# Side chains at the interface of a minibinder and a competence protein

The target was a competence protein from Bacillaceae, or possibly one domain of it: MVPVEKTDKYCIKNQTMLISPNYDPIYQSKIYEKDRIILAKQTPINIIDSSCIQLGGATMDGRKRAVEYVTKKKVMIPIPVEPSKGIILMPTRKIKDPGCEWIAYCHVKEYEAAYGNKKETKITFYNEDTYQVDIPYNKMRNQILIASHVFGYFIKDQYIS

The starting design was a minibinder of 63 residues: QERMSIDEQIFALARLSFDIFQRLQDDDSLSGEDRRDLERAIVAIEDAIDVLLAVRERQERRQ

Here is the predicted structure of the unmutated complex.
């Protein structure tokens, strides 16, 4: 049983593992951290955007365009919220879909097809928590690969220069 | 018969790279020389990932 906390505004941090819509009129997001759950008054997309601004001074849209340039992908693009710290969030659907969940690339230990269900993927985080996300395994694998490419691009630029 | 797929190879390398990255963030006992060598190790792993991604892309185009 992990503690549940409430907040008006949430900023993504190293311990952020998953951000999901919370279908509550006030607390519209449920954030899974390594050791706690946070209910936030923001929507998931508002958390991503405000975190991008606060942590790196650029909007989510600016971060998205950088990823499009590097990867040549335009749909369901992982967002490097603070790539210098390895913080990259992967969407499970189109970003404007109200059911979109956001998975932190750095926290994924394993991912596998749900047994007998090709529409879902089971994700195991490093704290051993598991979560079933509504994204087919092949699409989840593509998200992981794109996020890996994004991380490598930013981290090589940081260490080579 | 138990060969890792290219996608599995990329993921394994990505996890190793990130594990080294976490060590750089968390381990205050590392010397400056060791920090630079670990940074070089990350770059080498990420370069290998780029090569594997290129192979993967070519294989997808043939299908």
């Amino acid at each position: 049983m992990v503690p549940v906390e409430k907040t008006d505004k949430y900023c993504i941090k190293n311990q952020t593992m998953l951000i999901s819509p919370n279908y509550d009129p006030i607390y519209q997001s449920k954030i899974y951290e390594k050791d706690r759950i946070i209910l936030a008054k923001q929507t998931p997309i508002n958390i991503i955007d405000s975190s991008c601004i606060q942590l790196g001074g650029a909007t989510m849209d600016g971060r998205k365009r950088a990823v499009e340039y590097v990867t040549k992908k335009k749909v369901m693009i992982p967002i490097p919220v603070e790539p210098s710290k390895g913080i990259i969030l992967m969407p499970t659907r189109k970003i404007k879909d109200p059911g979109c969940e956001w998975i932190a690339y750095c926290h994924v230990k394993e991912y596998e097809a749900a047994y007998g269900n090709k529409k879902e993927t089971k994700i195991t985080f490093y704290n051993e928590d598991t979560y079933q996300v509504d994204i087919p395994y092949n699409k989840m694998r593509n998200q992981i690969l794109i996020a890996s490419h994004v991380f490598g691009y930013f981290i090589k630029d940081q260490y080579i220069s | 018969q138990e060969r890792m797929s290219i996608d599995e190879q990329i993921f394994a390398l990505a996890r190793l790279s990130f594990d080294i990255f976490q060590r750089l963030q968390d381990d205050d006992s590392l010397s400056g020389e060791d920090r630079r060598d670990l940074e070089r190790a990350i770059v080498a792993i990420e370069d290998a990932i780029d090569v594997l991604l290129a192979v993967r892309e070519r294989q997808e185009r043939r299908q």

The site ran along the target's helical stretch from Arg141 to Tyr159, flanked by Lys85, Gly86 and the segment from Tyr105 to Tyr111. It offered nonpolar surface at Leu145, Phe151 and Ile155, and positive charges at Arg141 and Lys156. The binder met it with two helices.

Every structure here was a model, and every outcome was calculated from such models, not measured. Each candidate was compared with the working design, the best one up to that point.

## 1. Phe21→Lys

We began on the binder's first helix, where Phe21 lay against the target's Lys85, Gly86, Phe151 and Ile155. Lysine here was predicted to impair binding severely, and the complex could not be modeled with confidence. The replacement probably failed to cover this largely nonpolar patch, while bringing a positive charge near Lys85.

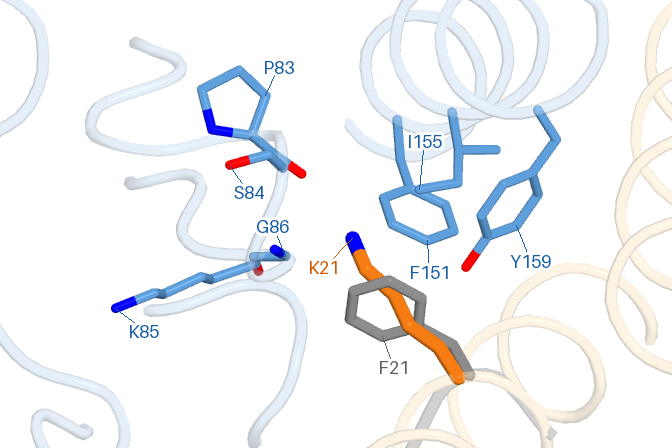
Phe21→Lys laid onto the earlier pose near target Lys85, Phe151 and Ile155, with the old side chain gray, the new one orange and target residues blue. Each close-up shows one of several predicted models, with close polar atoms joined by dashes; the text goes by what most predictions agree on, which may be fewer bonds.

## 2. Arg15→Lys

The binder's Arg15 rested on target Tyr105, hydrogen bonding to it and to the backbones of Tyr105 and Val108. With lysine, predicted binding was essentially unchanged. Lys15 exchanged those contacts for a salt bridge to target Glu110, which may have compensated. The working design kept arginine.

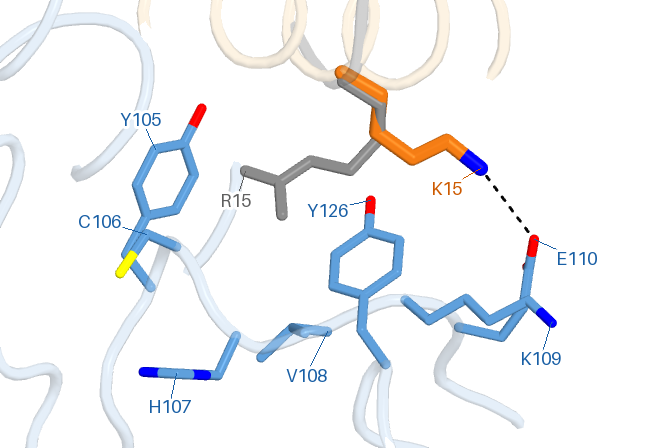
Arg15→Lys beside target Tyr105, Val108 and Glu110.

## 3. Arg15→Glu and Glu46→Lys

This candidate reversed the charges of both Arg15 and Glu46, a second-helix residue touching the target's Phe151, Gly152 and Lys156. The calculation strongly disfavored the pair and found no reliable placement. Repulsion from target Glu110 at one end, or Lys156 at the other, could have been responsible.

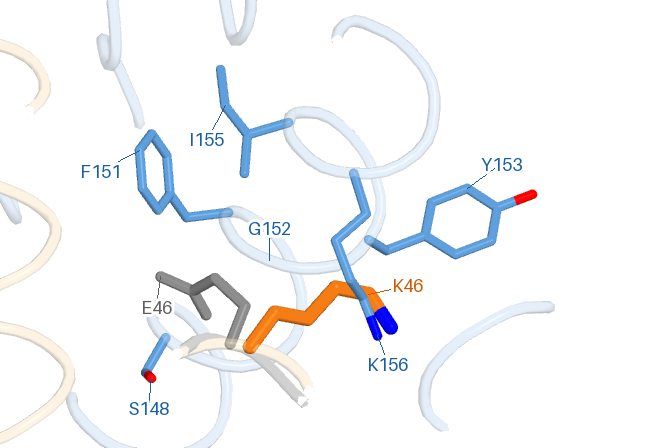
Glu46→Lys laid onto the earlier pose near target Phe151, Gly152 and Lys156.

## 4. Phe21→Met and Val43→Trp

Here the binder's Phe21, beside target Phe151 and Ile155, changed along with Val43, which met target Lys156, Tyr159 and Ile160. The combination was computed to be highly unfavorable, and its binding mode was uncertain. Tryptophan may have been too bulky for the valine's space, though losing the phenylalanine ring could also have mattered.

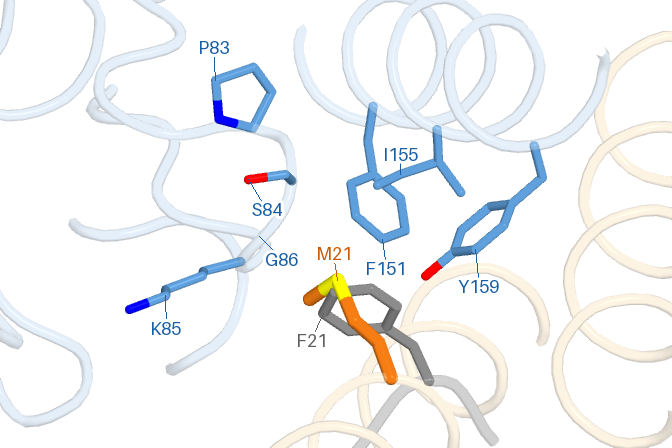
Phe21→Met near target Lys85, Phe151 and Ile155.

## 5. Phe11→Met and Ala14→Phe

On the first helix, Phe11 contacted the target's Lys109, Tyr111 and Ile144, while Ala14 only grazed Tyr105 and Ser148. Together, the replacements were predicted to diminish binding. Met11 retained only Ile144. Phe14 pressed against Tyr105 and Ser148, and the binder's Arg15 lost its hold on Tyr105. The new ring may have crowded its neighbors, but the methionine's share could not be separated.

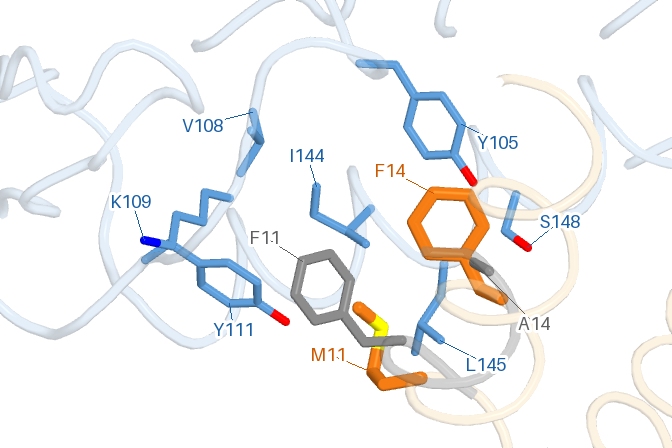
Phe11→Met and Ala14→Phe among target Tyr105, Tyr111, Ile144 and Ser148.

## 6. Ile42→Met and Glu46→Gln

On the second helix, Ile42 touched target Ile155 and Tyr159, and Glu46 lay along Phe151, Gly152 and Lys156. This candidate was disfavored by the calculation. Met42 kept the isoleucine's partners, but Gln46 reached only Gly152, and the binder's Leu24 and Val43 came away from Tyr159. Looser packing and the missing charge near Lys156 were both plausible causes.

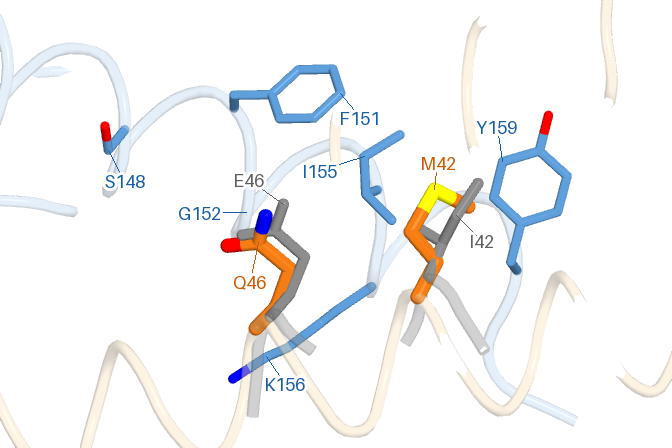
Ile42→Met and Glu46→Gln facing target Gly152, Ile155, Lys156 and Tyr159.

## 7. Phe21→Leu

Leucine was placed where the binder's Phe21 covered target Lys85, Gly86, Phe151 and Ile155. The calculation saw little difference. Leu21 still met Lys85 and Phe151, and the binder's Gln25 gained contact with Lys85, although Leu24 left Tyr159. A branched nonpolar side chain apparently could do enough of the ring's work, but phenylalanine stayed.

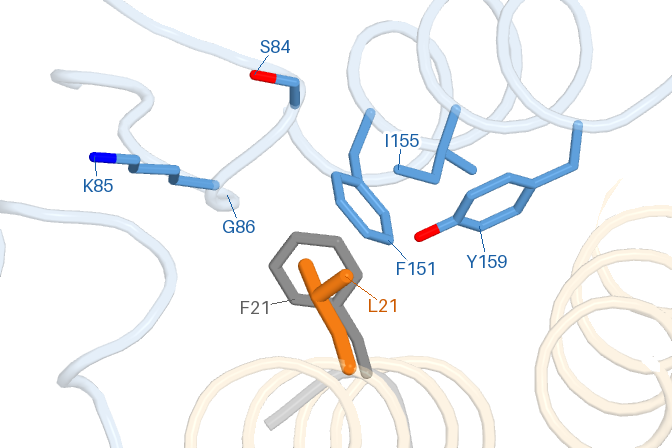
Phe21→Leu beside target Lys85, Gly86, Phe151 and Ile155.

## 8. Ile10→Val

The binder's Ile10, which leaned on target Leu145, was shortened by a methyl group. Predicted binding stayed about level. Valine still reached Leu145, suggesting that the extra carbon contributed little. The replacement was not carried forward.

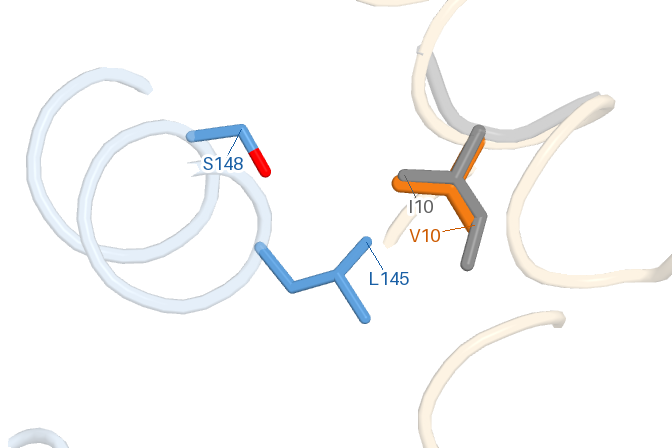
Ile10→Val next to target Leu145 and Ser148.

## 9. Asp7→Leu

Near the start of the first helix, Asp7 formed a salt bridge with target Arg141. Leucine was computed to be roughly neutral. Leu7 lay against Arg141 and Leu145, and the binder's Phe11 shifted from Tyr111 toward those same residues, while Ile10 lost Leu145. Nonpolar contact seemed to offset the lost ion pair. The working design retained aspartate.

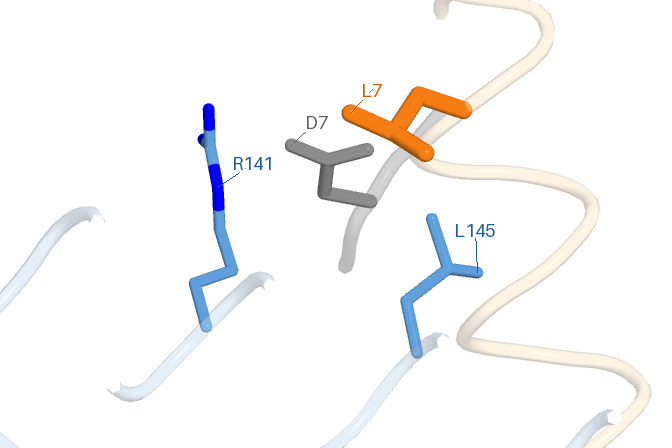
Asp7→Leu beside target Arg141 and Leu145.

## 10. Phe21→Val and Glu46→Arg

The binder's Phe21 and Glu46 both bordered target Phe151, with Glu46 also touching Lys156. Replacing them with valine and arginine was predicted to diminish binding sharply, and no trustworthy arrangement emerged. Valine may have been too short to fill the ring's place, and arginine may have been repelled by Lys156.

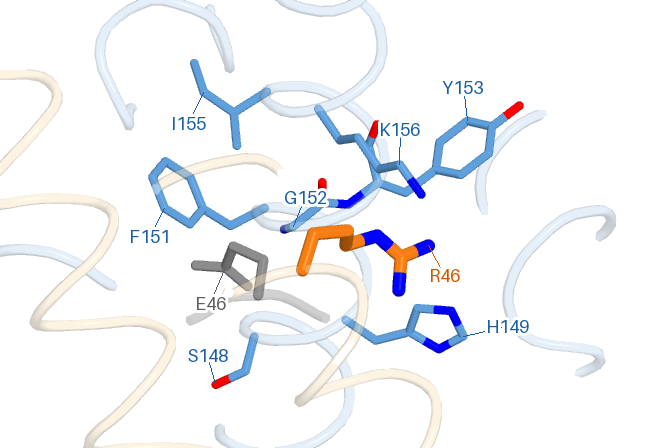
Glu46→Arg near target Phe151, Gly152 and Lys156.

## 11. Glu39→Lys and Leu53→Phe

These positions lay toward opposite ends of the second helix, Glu39 against target Tyr159 and Leu53 against His149. The pair was predicted to improve binding, and this candidate became the working design.

Lys39 stayed on Tyr159, while Phe53 spanned His149 and Leu145. The binder's Phe11 moved from Tyr111 toward Arg141 and Leu145, and Arg15 traded its hydrogen bonds to Tyr105 for one to the Lys109 backbone. Fuller burial of Leu145 was an attractive explanation, but neither replacement was tested alone.

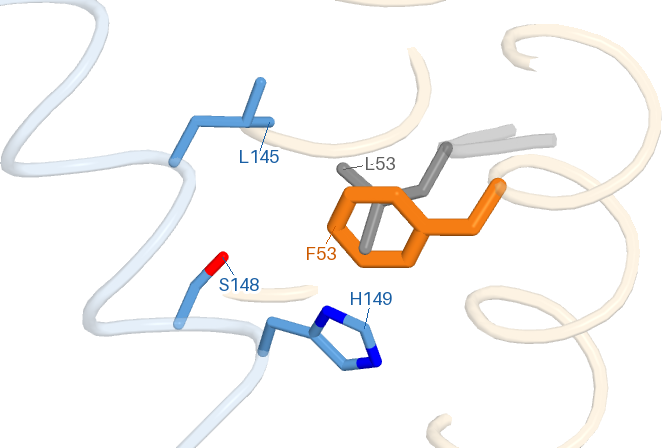
Leu53→Phe facing target Leu145, Ser148 and His149.

## 12. Ala14→Gln

Glutamine was introduced at the binder's Ala14, which sat just within reach of target Tyr105 and Ser148. The replacement was computed to be strongly unfavorable. Gln14 contacted both and hydrogen bonded to Tyr105, yet the binder's Phe11 lost Arg141 and Leu145. The longer side chain probably wedged into a tight space at the expense of nearby packing.

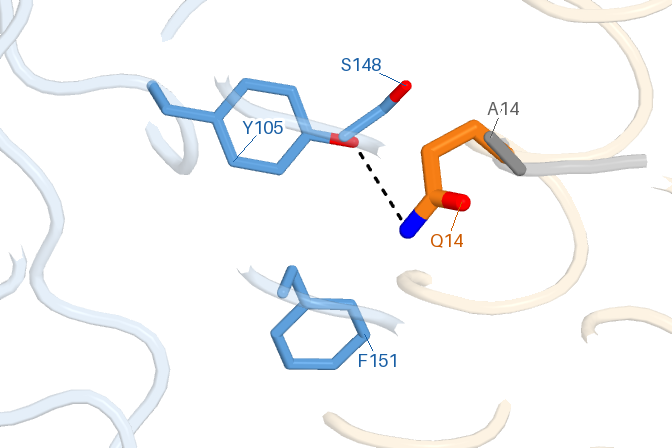
Ala14→Gln near target Tyr105, Ser148 and Phe151.

## 13. Phe11→Trp and Ala14→Thr

By now the binder's Phe11 lay on target Arg141, Ile144 and Leu145, with Ala14 still skimming Tyr105 and Ser148. Enlarging both was predicted to impair binding. Trp11 met Tyr111 and Ile144 but missed Arg141 and Leu145. Thr14 hydrogen bonded to Ser148, and the binder's Arg56 to Asn142. Those bonds apparently could not make up for a poorer fit at one or both replaced positions.

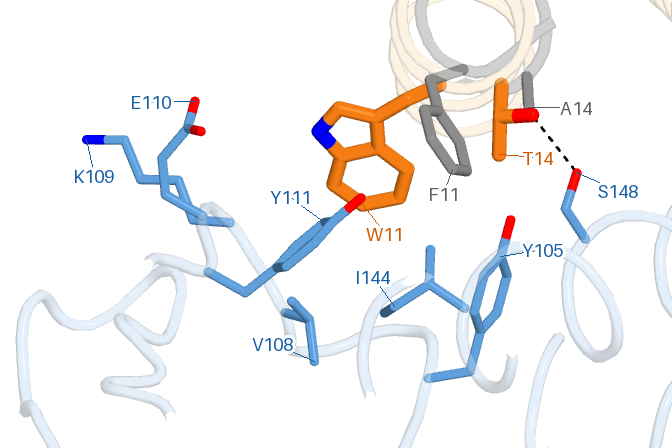
Phe11→Trp and Ala14→Thr among target Tyr105, Tyr111, Ile144 and Ser148.

## 14. Phe21→Leu and Val43→Ala

This candidate trimmed the binder's Phe21, beside target Phe151, and Val43, against Tyr159 and Ile160. It was heavily disfavored by the calculation, which could not settle on a dependable complex. Since leucine alone had been tolerated in the starting design, suspicion fell on the alanine, or on the combined loss of nonpolar bulk at this end of the site.

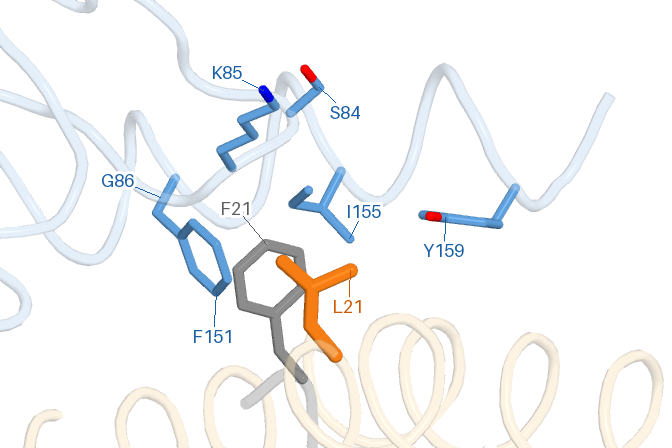
Phe21→Leu near target Lys85, Phe151 and Ile155.

## 15. Glu46→Gln

The binder's Glu46, touching target Gly152 and Lys156, was now replaced on its own. Glutamine was predicted to diminish binding. It kept both contacts, though the binder's Val43 again lost Tyr159. Because the two side chains are so similar in shape, the result suggested that negative charge near Lys156 mattered, in keeping with the earlier candidates at this position.

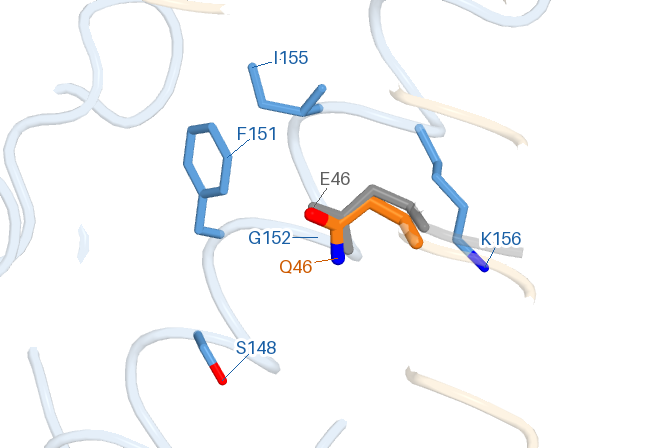
Glu46→Gln beside target Gly152 and Lys156.

## 16. Arg56→His

Late in the second helix, Arg56 rested against target Leu145. Histidine there was computed to be unfavorable. It still touched Leu145, and the binder's Asp7 gained that contact, but Phe11 withdrew from Arg141 and Leu145. Arginine's long, flexible chain may have suited the surrounding packing better, although the contacts gave no firm explanation.

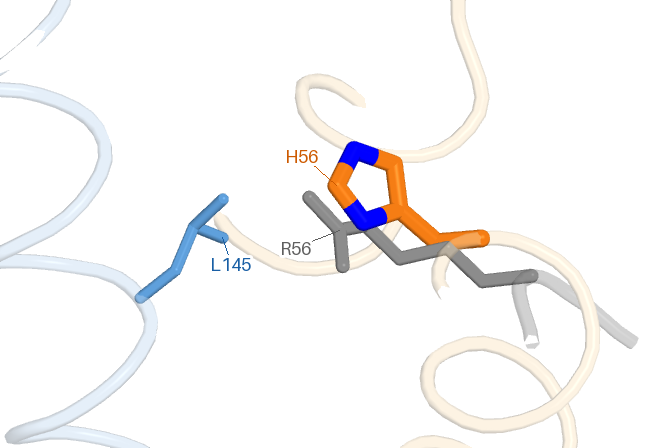
Arg56→His next to target Leu145.

## 17. Ile10→Val and Ala14→Gln

These binder positions sat a helical turn apart, Ile10 on target Leu145 and Ala14 lightly brushing Tyr105 and Ser148. Predicted binding was greatly impaired. Val10 kept Leu145 and Gln14 pressed on Tyr105 and Ser148, while the binder's Phe11 swung from Arg141 and Leu145 to Tyr111. Given the earlier single replacements, glutamine was the likely cause.

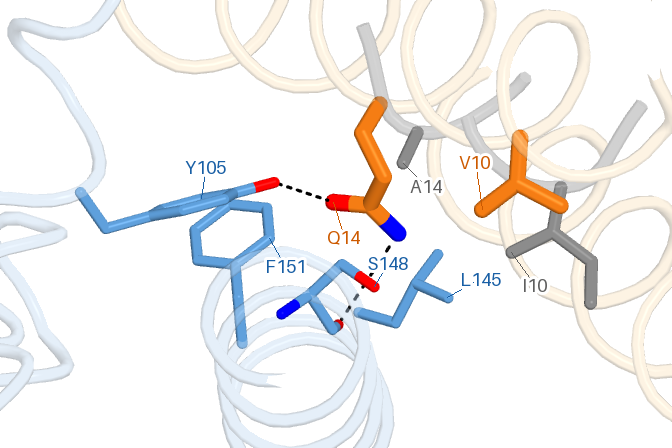
Ile10→Val and Ala14→Gln near target Tyr105, Leu145 and Ser148.

## 18. Ser5→Glu

The binder's Ser5 made only glancing contact with target Arg141. Glutamate was predicted to boost binding, and it entered the working design. Glu5 had no lasting contact with the target, but the binder's Glu8 gained a salt bridge to Arg141. The benefit therefore seemed indirect, perhaps through added negative charge near the arginine or a small adjustment of the helix.

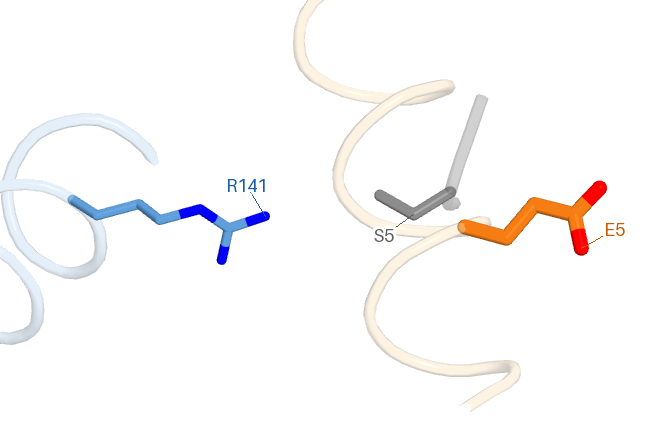
Ser5→Glu near target Arg141.

## 19. Ala14→Gln

With Glu5 in place, glutamine again replaced the binder's Ala14, at the edge of contact with target Tyr105 and Ser148. The calculation disfavored it. This time Gln14 touched Ser148 and hydrogen bonded to the backbone of Leu145, and Phe11 lost no contacts. Displacing Phe11 was thus not the whole story, and confining a larger polar group here may have been costly in itself.

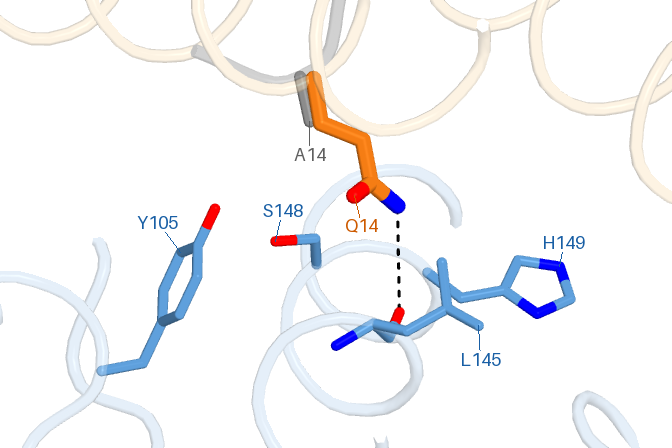
Ala14→Gln among target Tyr105, Leu145, Ser148 and His149.

## The resulting design

The best design was candidate 18, carrying Ser5→Glu, Glu39→Lys and Leu53→Phe: QERMEIDEQIFALARLSFDIFQRLQDDDSLSGEDRRDLKRAIVAIEDAIDVLFAVRERQERRQ

It was predicted to bind far better than the starting design, and its interface was modeled with confidence.

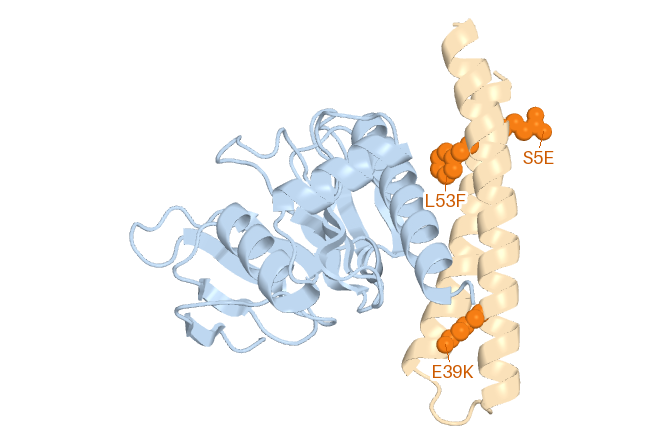
The final complex, with the target pale blue, the binder pale orange and the side chains that differ from the start as orange spheres.

## What this target wants from a binder

The predictions favored nonpolar cover at both ends of the target helix. Around target Leu145, the binder supplied Ile10, Phe11, Phe53 and the long chain of Arg56, with valine tolerated at position 10. Phe53 was favored together with Lys39, so their credit was shared. Toward target Phe151, Ile155 and Tyr159, position 21 suited phenylalanine or leucine, supported by Val43. The binder's Phe18 and Leu24 also contacted this region but were never varied.

The predictions also favored acidic side chains near the target's positive charges. The binder's Glu46 and the untested Asp47 and Asp50 faced Lys156. Asp7 and Glu8 paired with Arg141, with Glu5 nearby, although leucine was an even trade at position 7.

On the binder, the changes to avoid were lysine at position 21, histidine at 56 and removing the negative charge at 46. Candidates that enlarged or shrank Val43 also fared badly, though always with another replacement. Position 14 was best left as alanine: every candidate with a larger residue there was disfavored, even when it added a hydrogen bond.